The target was the ferric uptake regulation protein, with the sequence: MASKLELICQAANIKMTPQRKVIAEVISNSSDHPDVEEIYKRANLIDPNISLATVYRTVSLLELHNLLKKLEIGDGKARYEANYSNARHHHHLIDVDSGEILEFADEELEQLKEKIAKKLGYELTDHRLELYGKKIKPE

The starting design was a 67-residue minibinder: NSVEEFKKLLRKQLPKQKEIAEKMPEEYKARAEKIISNLREFLKMSDDELEYLYNQYPELAEYIKNN

Modelled complex:
Amino acid sequence: MASKLELICQAANIKMTPQRKVIAEVISNSSDHPDVEEIYKRANLIDPNISLATVYRTVSLLELHNLLKKLEIGDGKARYEANYSNARHHHHLIDVDSGEILEFADEELEQLKEKIAKKLGYELTDHRLELYGKKIKPE
Amino acid sequence: NSVEEFKKLLRKQLPKQKEIAEKMPEEYKARAEKIISNLREFLKMSDDELEYLYNQYPELAEYIKNN
């Protein structure tokens, strides 16, 4: 079965070679925001002929088509997730100590963003929001 | 830094992995041959493509150094 990311790639007229299909499957099935090394390791287990260069080429291609979201966590390693249309209301909180990424969605936040834009005389068409924080210690 | 310094790094790593492939038991040889194949593929890229990946993915150089 074709992965969700593969289907979106096909709709965008991206040539889906067998190796690109494996890489897309790995990314589509990964909810833990892997970096490129982890994507390569997982893809290489499925198809040992997949090279590191092929993974970088594929990631860059998908990123250029806005099909991947790049998450920067401050340690010099970028993390990745598929950029589906419904993901634009899906935000991230990055733990500045551990690098853990927590996903959240909040309807009141989305309504507030639109309300602010409307007060300024604008219809909101896009946004980018990332939160950075530290874990609260129980005391 | 520059694409020429990245190529120098790639070329420096290649003989290390070739020695492993020649001298080590079979389980290490397969891993070293895979690393050699990856290094050669990067060295075959045009300077423009290699420069793009080097600049867009800074962790790539660190990954190569640590292999």
């Amino acid at each position: 079965m074709a992965s969700k990311l593969e289907l979106i790639c096909q709709a965008a007229n991206i040539k889906m070679t067998p190796q690109r299909k494996v890489i897309a499957e790995v990314i589509s099935n990964s909810s833990d925001h892997p970096d490129v090394e982890e994507i390569y390791k997982r893809a290489n287990l499925i198809d040992p002929n997949i090279s590191l260069a092929t993974v970088y080429r594929t990631v860059s291609l998908l990123e250029l088509h806005n099909l991947l979201k790049k998450l920067e966590i401050g340690d010099g390693k970028a993390r990745y997730e598929a950029n589906y249309s419904n993901a634009r209301h899906h935000h991230h909180l990055i733990d500045v100590d551990s690098g853990e990424i927590l996903e959240f969605a909040d309807e009141e936040l989305e309504q507030l963003k639109e309300k602010i834009a409307k007060k300024l005389g604008y219809e909101l068409t896009d946004h980018r929001l990332e939160l950075y924080g530290k874990k609260i210690k129980p005391e | 830094n520059s694409v020429e310094e990245f190529k120098k790094l790639l070329r420096k790593q290649l003989p290390k992995q070739k020695e492993i492939a020649e001298k080590m038991p079979e389980e290490y040889k397969a891993r070293a041959e895979k690393i050699i194949s990856n290094l050669r593929e990067f060295l075959k890229m045009s300077d423009d493509e290699l420069e793009y990946l080097y600049n867009q993915y800074p962790e790539l150089a660190e990954y190569i150094k640590n292999n």

Nothing here rests on binding measurements; every structure and effect was predicted.

The site centered on a target helix bearing L52, A53, Y56 and R57, preceded by a loop containing S51. The binder's second helix laid F42 against target L52 and A53, and formed hydrogen bonds from K34 to target N44 and from N38 to target Y40 and the L52 backbone. Binder L53, Y57 and L60 gathered around target Y56. Binder E49 formed a salt bridge with target R57, while binder Y63 rested on target E37 and L52. Each design was compared with its parent, the best design up to that point.

The first mutation, P25D, replaced a binder loop proline that had no lasting contact with the target. Predicted affinity fell, and the proline stayed. The aspartate made no steady contact either, so the interface offered no explanation; the rigid proline may have helped shape the loop.

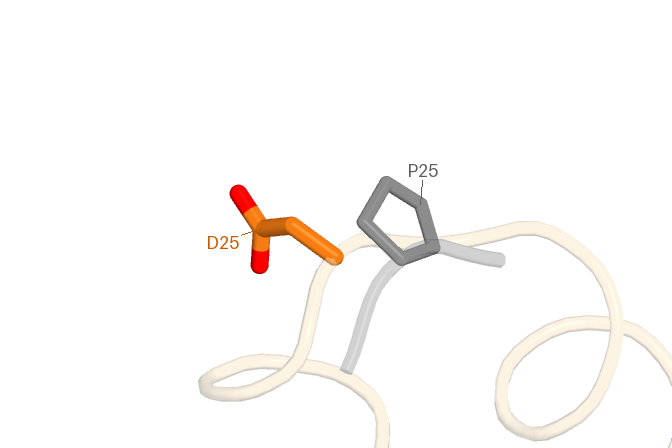
P25D is shown with the old side chain gray and the new one orange; target residues, blue in close-ups, are too distant to appear. Only one of the repeated predictions is pictured each time, with dashes for its possible hydrogen bonds; the text follows the consensus of the predictions, so the two can differ.

The next design combined K8S, away from the interface in the first helix, with Q56H in the third, where the binder backbone hydrogen-bonded to target K70. It was predicted to bind better and became the parent. H56 kept that bond, and S8 made no steady contact. Binder F42, Y57 and P58 gained packing against target Y56, Y80 and G76, respectively, while binder E41 lost its salt bridge to target R57 and binder Y57 its bond to the target S60 backbone. The interface may have settled more snugly, but neither mutation could be credited alone.

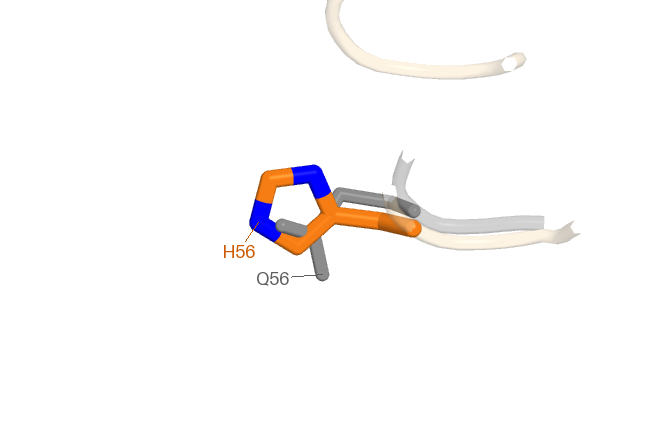
Q56H is shown, with no target residue near enough to draw.

L60I changed a leucine in the binder's fourth helix that lay against target Y56. Computed binding went down. Isoleucine still touched Y56, and the binder's E41 salt bridge returned, but the packing just gained at target Y56, Y80 and G76 disappeared. Branching closer to the backbone probably disturbed the surrounding fit, and leucine was retained.

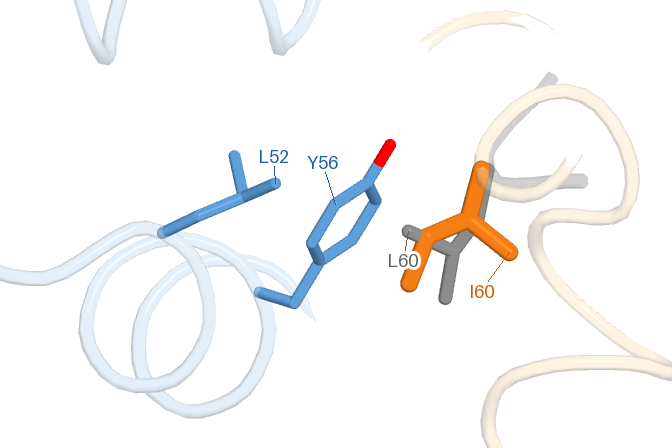
L60I is shown beside target L52 and Y56.

Y57I replaced a binder loop tyrosine that contacted target Y56, V59, S60 and Y80 and hydrogen-bonded to target E63. Predicted affinity fell sharply, and the mutation was dropped. The variant could not be placed reliably on the target. Isoleucine has neither a broad ring nor a hydroxyl, so it probably gave up both packing and a polar anchor.

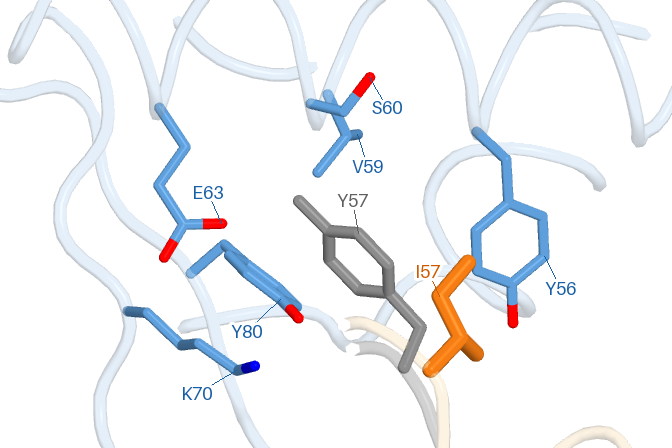
Y57I is overlaid on the parent's pose, among target Y56, V59, S60, E63, K70 and Y80.

In the binder's second helix, S37F put an aromatic ring in place of a serine with no steady target partner. Computed binding went up, making this the new parent. F37 lay against target N49 and S51. Nearby, binder E41 exchanged its hydrogen bond to S51 for packing, and both it and binder M45 lost touch with target A53. The ring likely helped by covering a loop surface beyond the serine's reach.

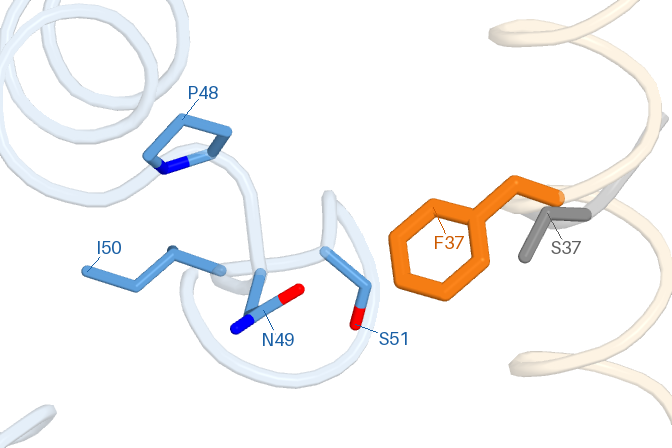
S37F is shown with target P48, N49, I50 and S51.

M45V shortened a binder loop residue that rested against target R57. This design was predicted to bind far worse and was set aside. No dependable bound arrangement emerged. Methionine's long, flexible chain can lie along the hydrocarbon part of an arginine, which a short, branched valine probably could not reach.

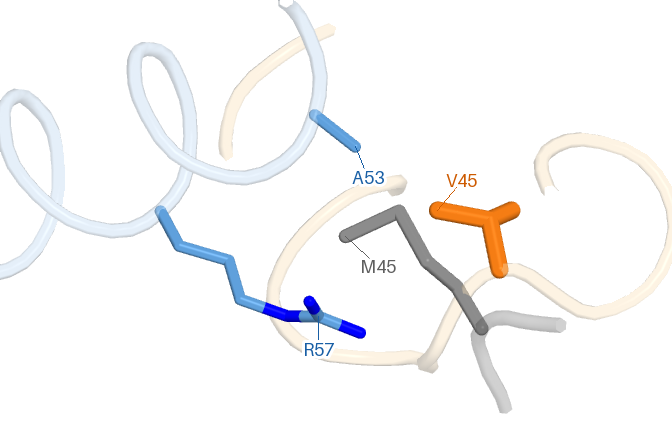
M45V is superimposed on the parent's pose, beside target A53 and R57.

E41D kept the charge but removed a methylene from the second-helix glutamate that touched target S51. Predicted affinity fell, so glutamate remained. The aspartate hydrogen-bonded to S51 and packed against both S51 and target A53, but binder F42 lost contact with target Y56. The shorter side chain may have gained its local contacts at a cost to the wider fit.

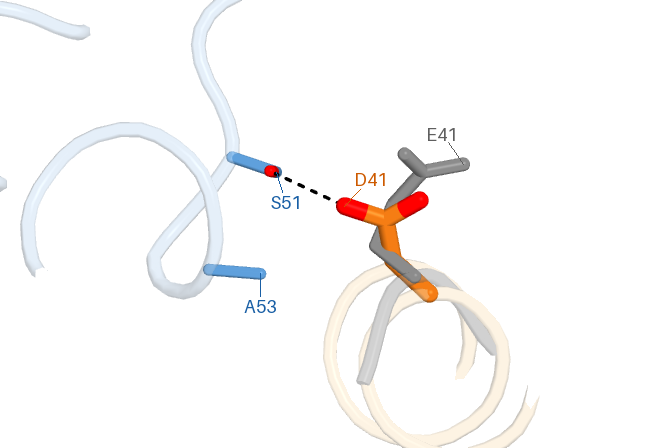
E41D is shown next to target S51 and A53.

At the same binder position, E41L offered target S51 a hydrocarbon in place of the glutamate. Computed binding went down steeply, and the parent stood. With no reliable placement, the leucine's contacts were unknown. Taken with the aspartate result, this suggested that the position needed both a polar or charged tip and glutamate's length.

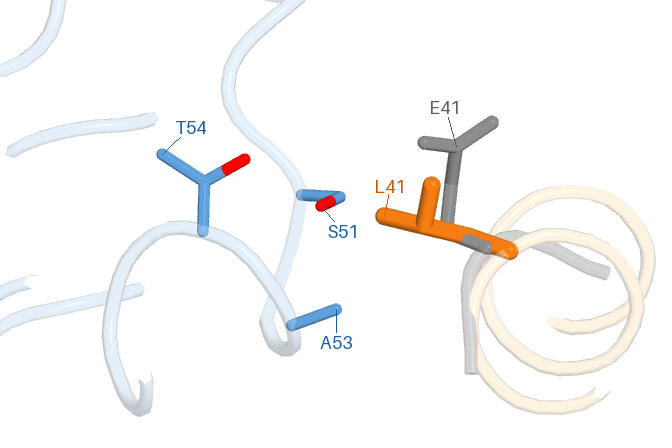
E41L is laid over the parent's pose, with target S51, A53 and T54.

Another design paired F42L with L53E. Binder F42 had touched target L52, A53 and Y56, while binder L53, in the third helix, also leaned on Y56. The pair was predicted to bind far worse and was discarded. Its position on the target was uncertain. A lost ring, a charge placed in a hydrophobic cluster, or both could have been responsible.

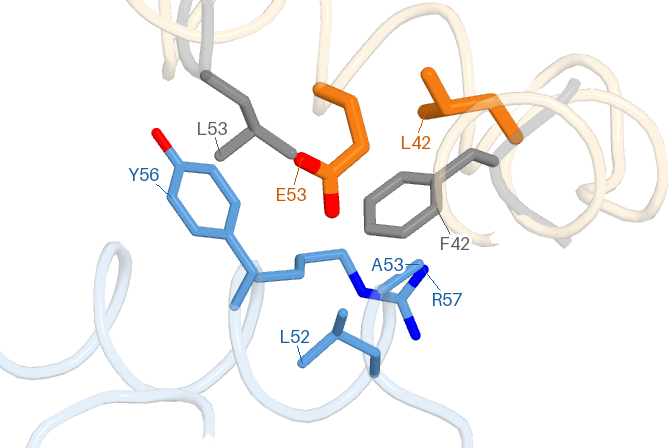
F42L and L53E are shown with target L52, A53, Y56 and R57.

F42L was then made alone, removing the same ring from target L52, A53 and Y56. Predicted affinity was about unchanged, and the parent was kept. Leucine touched only A53, which binder M45 now contacted again. This tolerance pointed to L53E, alone or in combination, as the cause of the previous loss, probably because a carboxylate is costly to bury against target Y56.

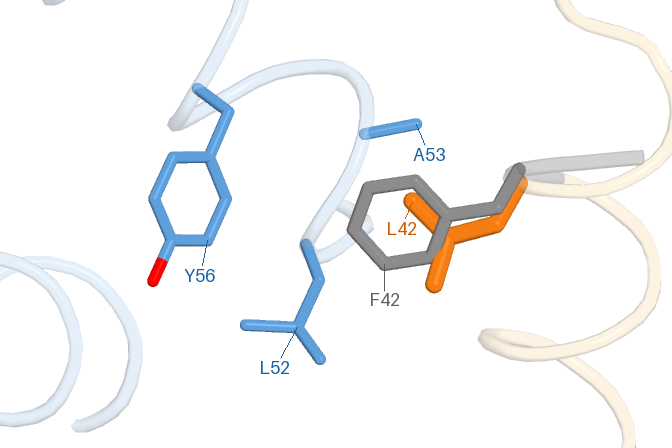
F42L is shown beside target L52, A53 and Y56.

I35M altered a residue of the binder's second helix that had no persistent target contact. Predicted affinity rose, and the mutation was carried forward. Methionine made no steady contact either, leaving the gain unexplained by the interface. It may have favored the helix or improved packing within the binder.

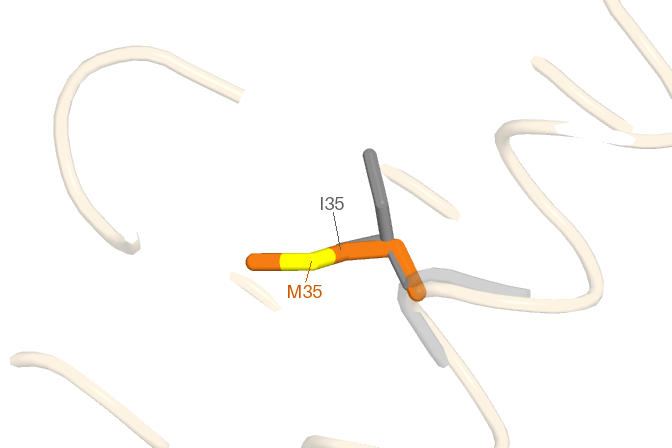
I35M is shown, with no target residue within drawing distance.

E41D was made again on this new parent, where the binder glutamate still rested on target S51. Once more computed binding went down, and the mutation was not kept. Aspartate formed its hydrogen bond to S51, but this time binder F37 lost contact with target N49. In both backgrounds an aromatic neighbor lost packing, suggesting that the added bond did not repay the adjustment it required.

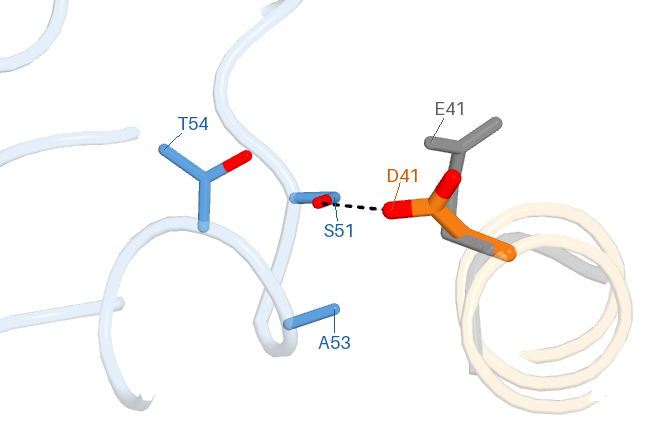
E41D is shown with target S51, A53 and T54.

N55I placed a hydrophobic side chain in the binder's third helix, where asparagine had no regular target partner. Computed binding stayed about level, and the parent was unchanged. Isoleucine found no partner either, so its added hydrocarbon presumably had no target surface to cover.

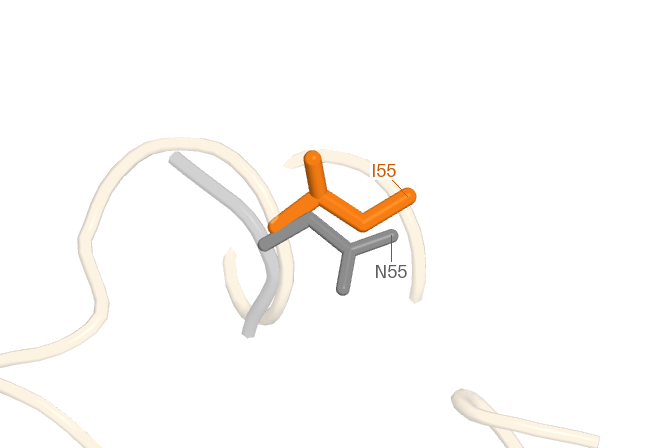
N55I is shown, with the target too far away to be drawn.

K16R and E59G came together. Binder K16, in the first helix, had no steady target contact, while E59, in the fourth, only grazed target V36, Y56 and G76. The design was predicted to bind about as well as the parent and was not adopted. R16 remained unengaged, and G59 brushed target E37 and Y56. Binder M45 and E49 gained packing against target A53 and R57, respectively. Both mutated positions seemed peripheral, though opposing effects could have cancelled.

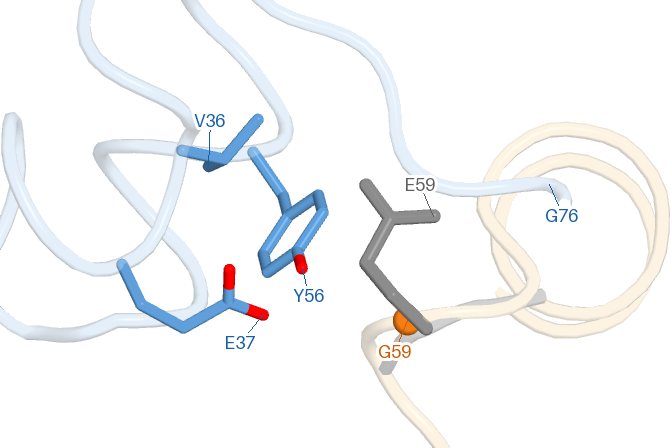
E59G is shown near target V36, E37, Y56 and G76.

F42M substituted a flexible chain for the binder ring lying on target L52, A53 and Y56. Predicted affinity fell, so phenylalanine stayed. M42 touched only L52, while binder M45 picked up A53. Losing target Y56 could not by itself explain the decline, since the tolerated leucine had lost it too. Direct contact with A53, which leucine preserved, or methionine's greater flexibility may have made the difference.

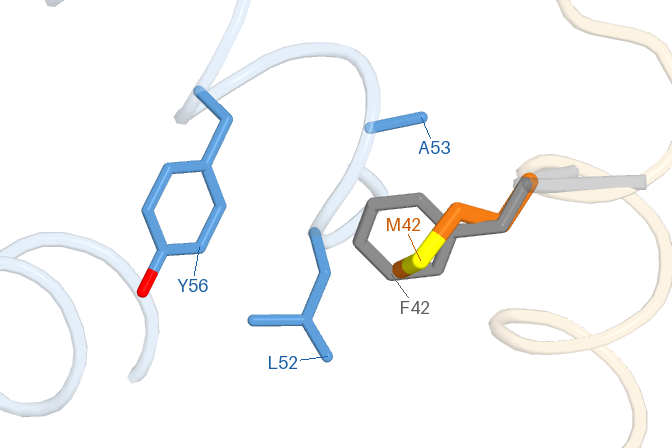
F42M is shown with target L52, A53 and Y56.

E59Y introduced a large ring where the binder glutamate skimmed target V36, Y56 and G76. Predicted affinity hardly moved, and the parent was retained. The tyrosine packed against target E37 and K77. Since glycine had also been tolerated here, alongside K16R, contacts at this edge probably counted for little.

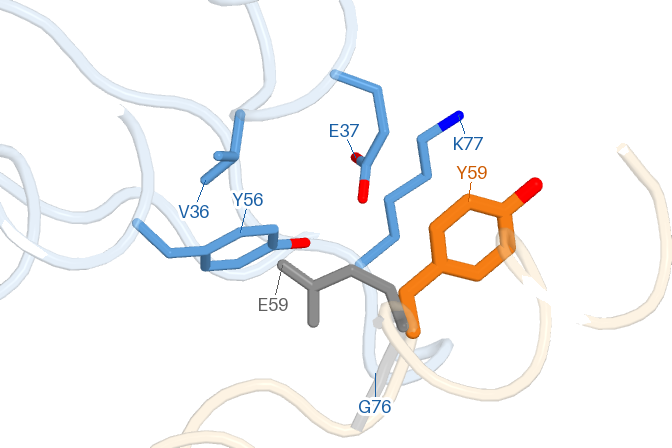
E59Y is shown among target V36, E37, Y56, G76 and K77.

The best design carried K8S, Q56H, S37F and I35M. It was predicted to bind far better than the starting design, with a confidently modelled interface.

Its sequence was: NSVEEFKSLLRKQLPKQKEIAEKMPEEYKARAEKMIFNLREFLKMSDDELEYLYNHYPELAEYIKNN

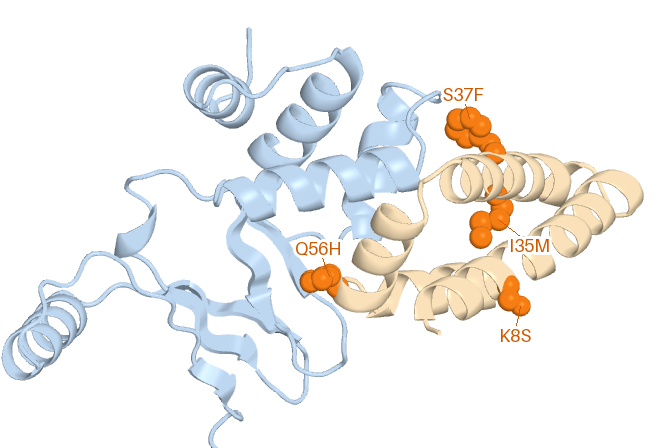
The whole final complex is shown with the target pale blue, the binder pale orange and the side chains changed by K8S, I35M, S37F and Q56H as orange spheres.

The predictions favored a hydrophobic cluster around target Y56, built from leucines at binder positions 53 and 60 and a tyrosine at 57 that also hydrogen-bonded to target E63. Along the rest of the binder, they favored phenylalanine or leucine at 42 over target A53, a long methionine at 45 against target R57, and phenylalanine at 37 with glutamate at 41 against the target's N49 to S51 loop. The contacts of binder K34, N38, E49 and Y63 persisted but were never tested by mutation. Binder M35 and the S8 and H56 pair were favored without making new contacts of their own.

The predictions argued against replacing binder M45, Y57 or L60 with beta-branched residues, shortening E41 or making it hydrophobic, putting methionine at 42 or aspartate at 25, and probably placing a negative charge at 53. Extra hydrophobic bulk at binder positions 55 and 59 brought no predicted gain.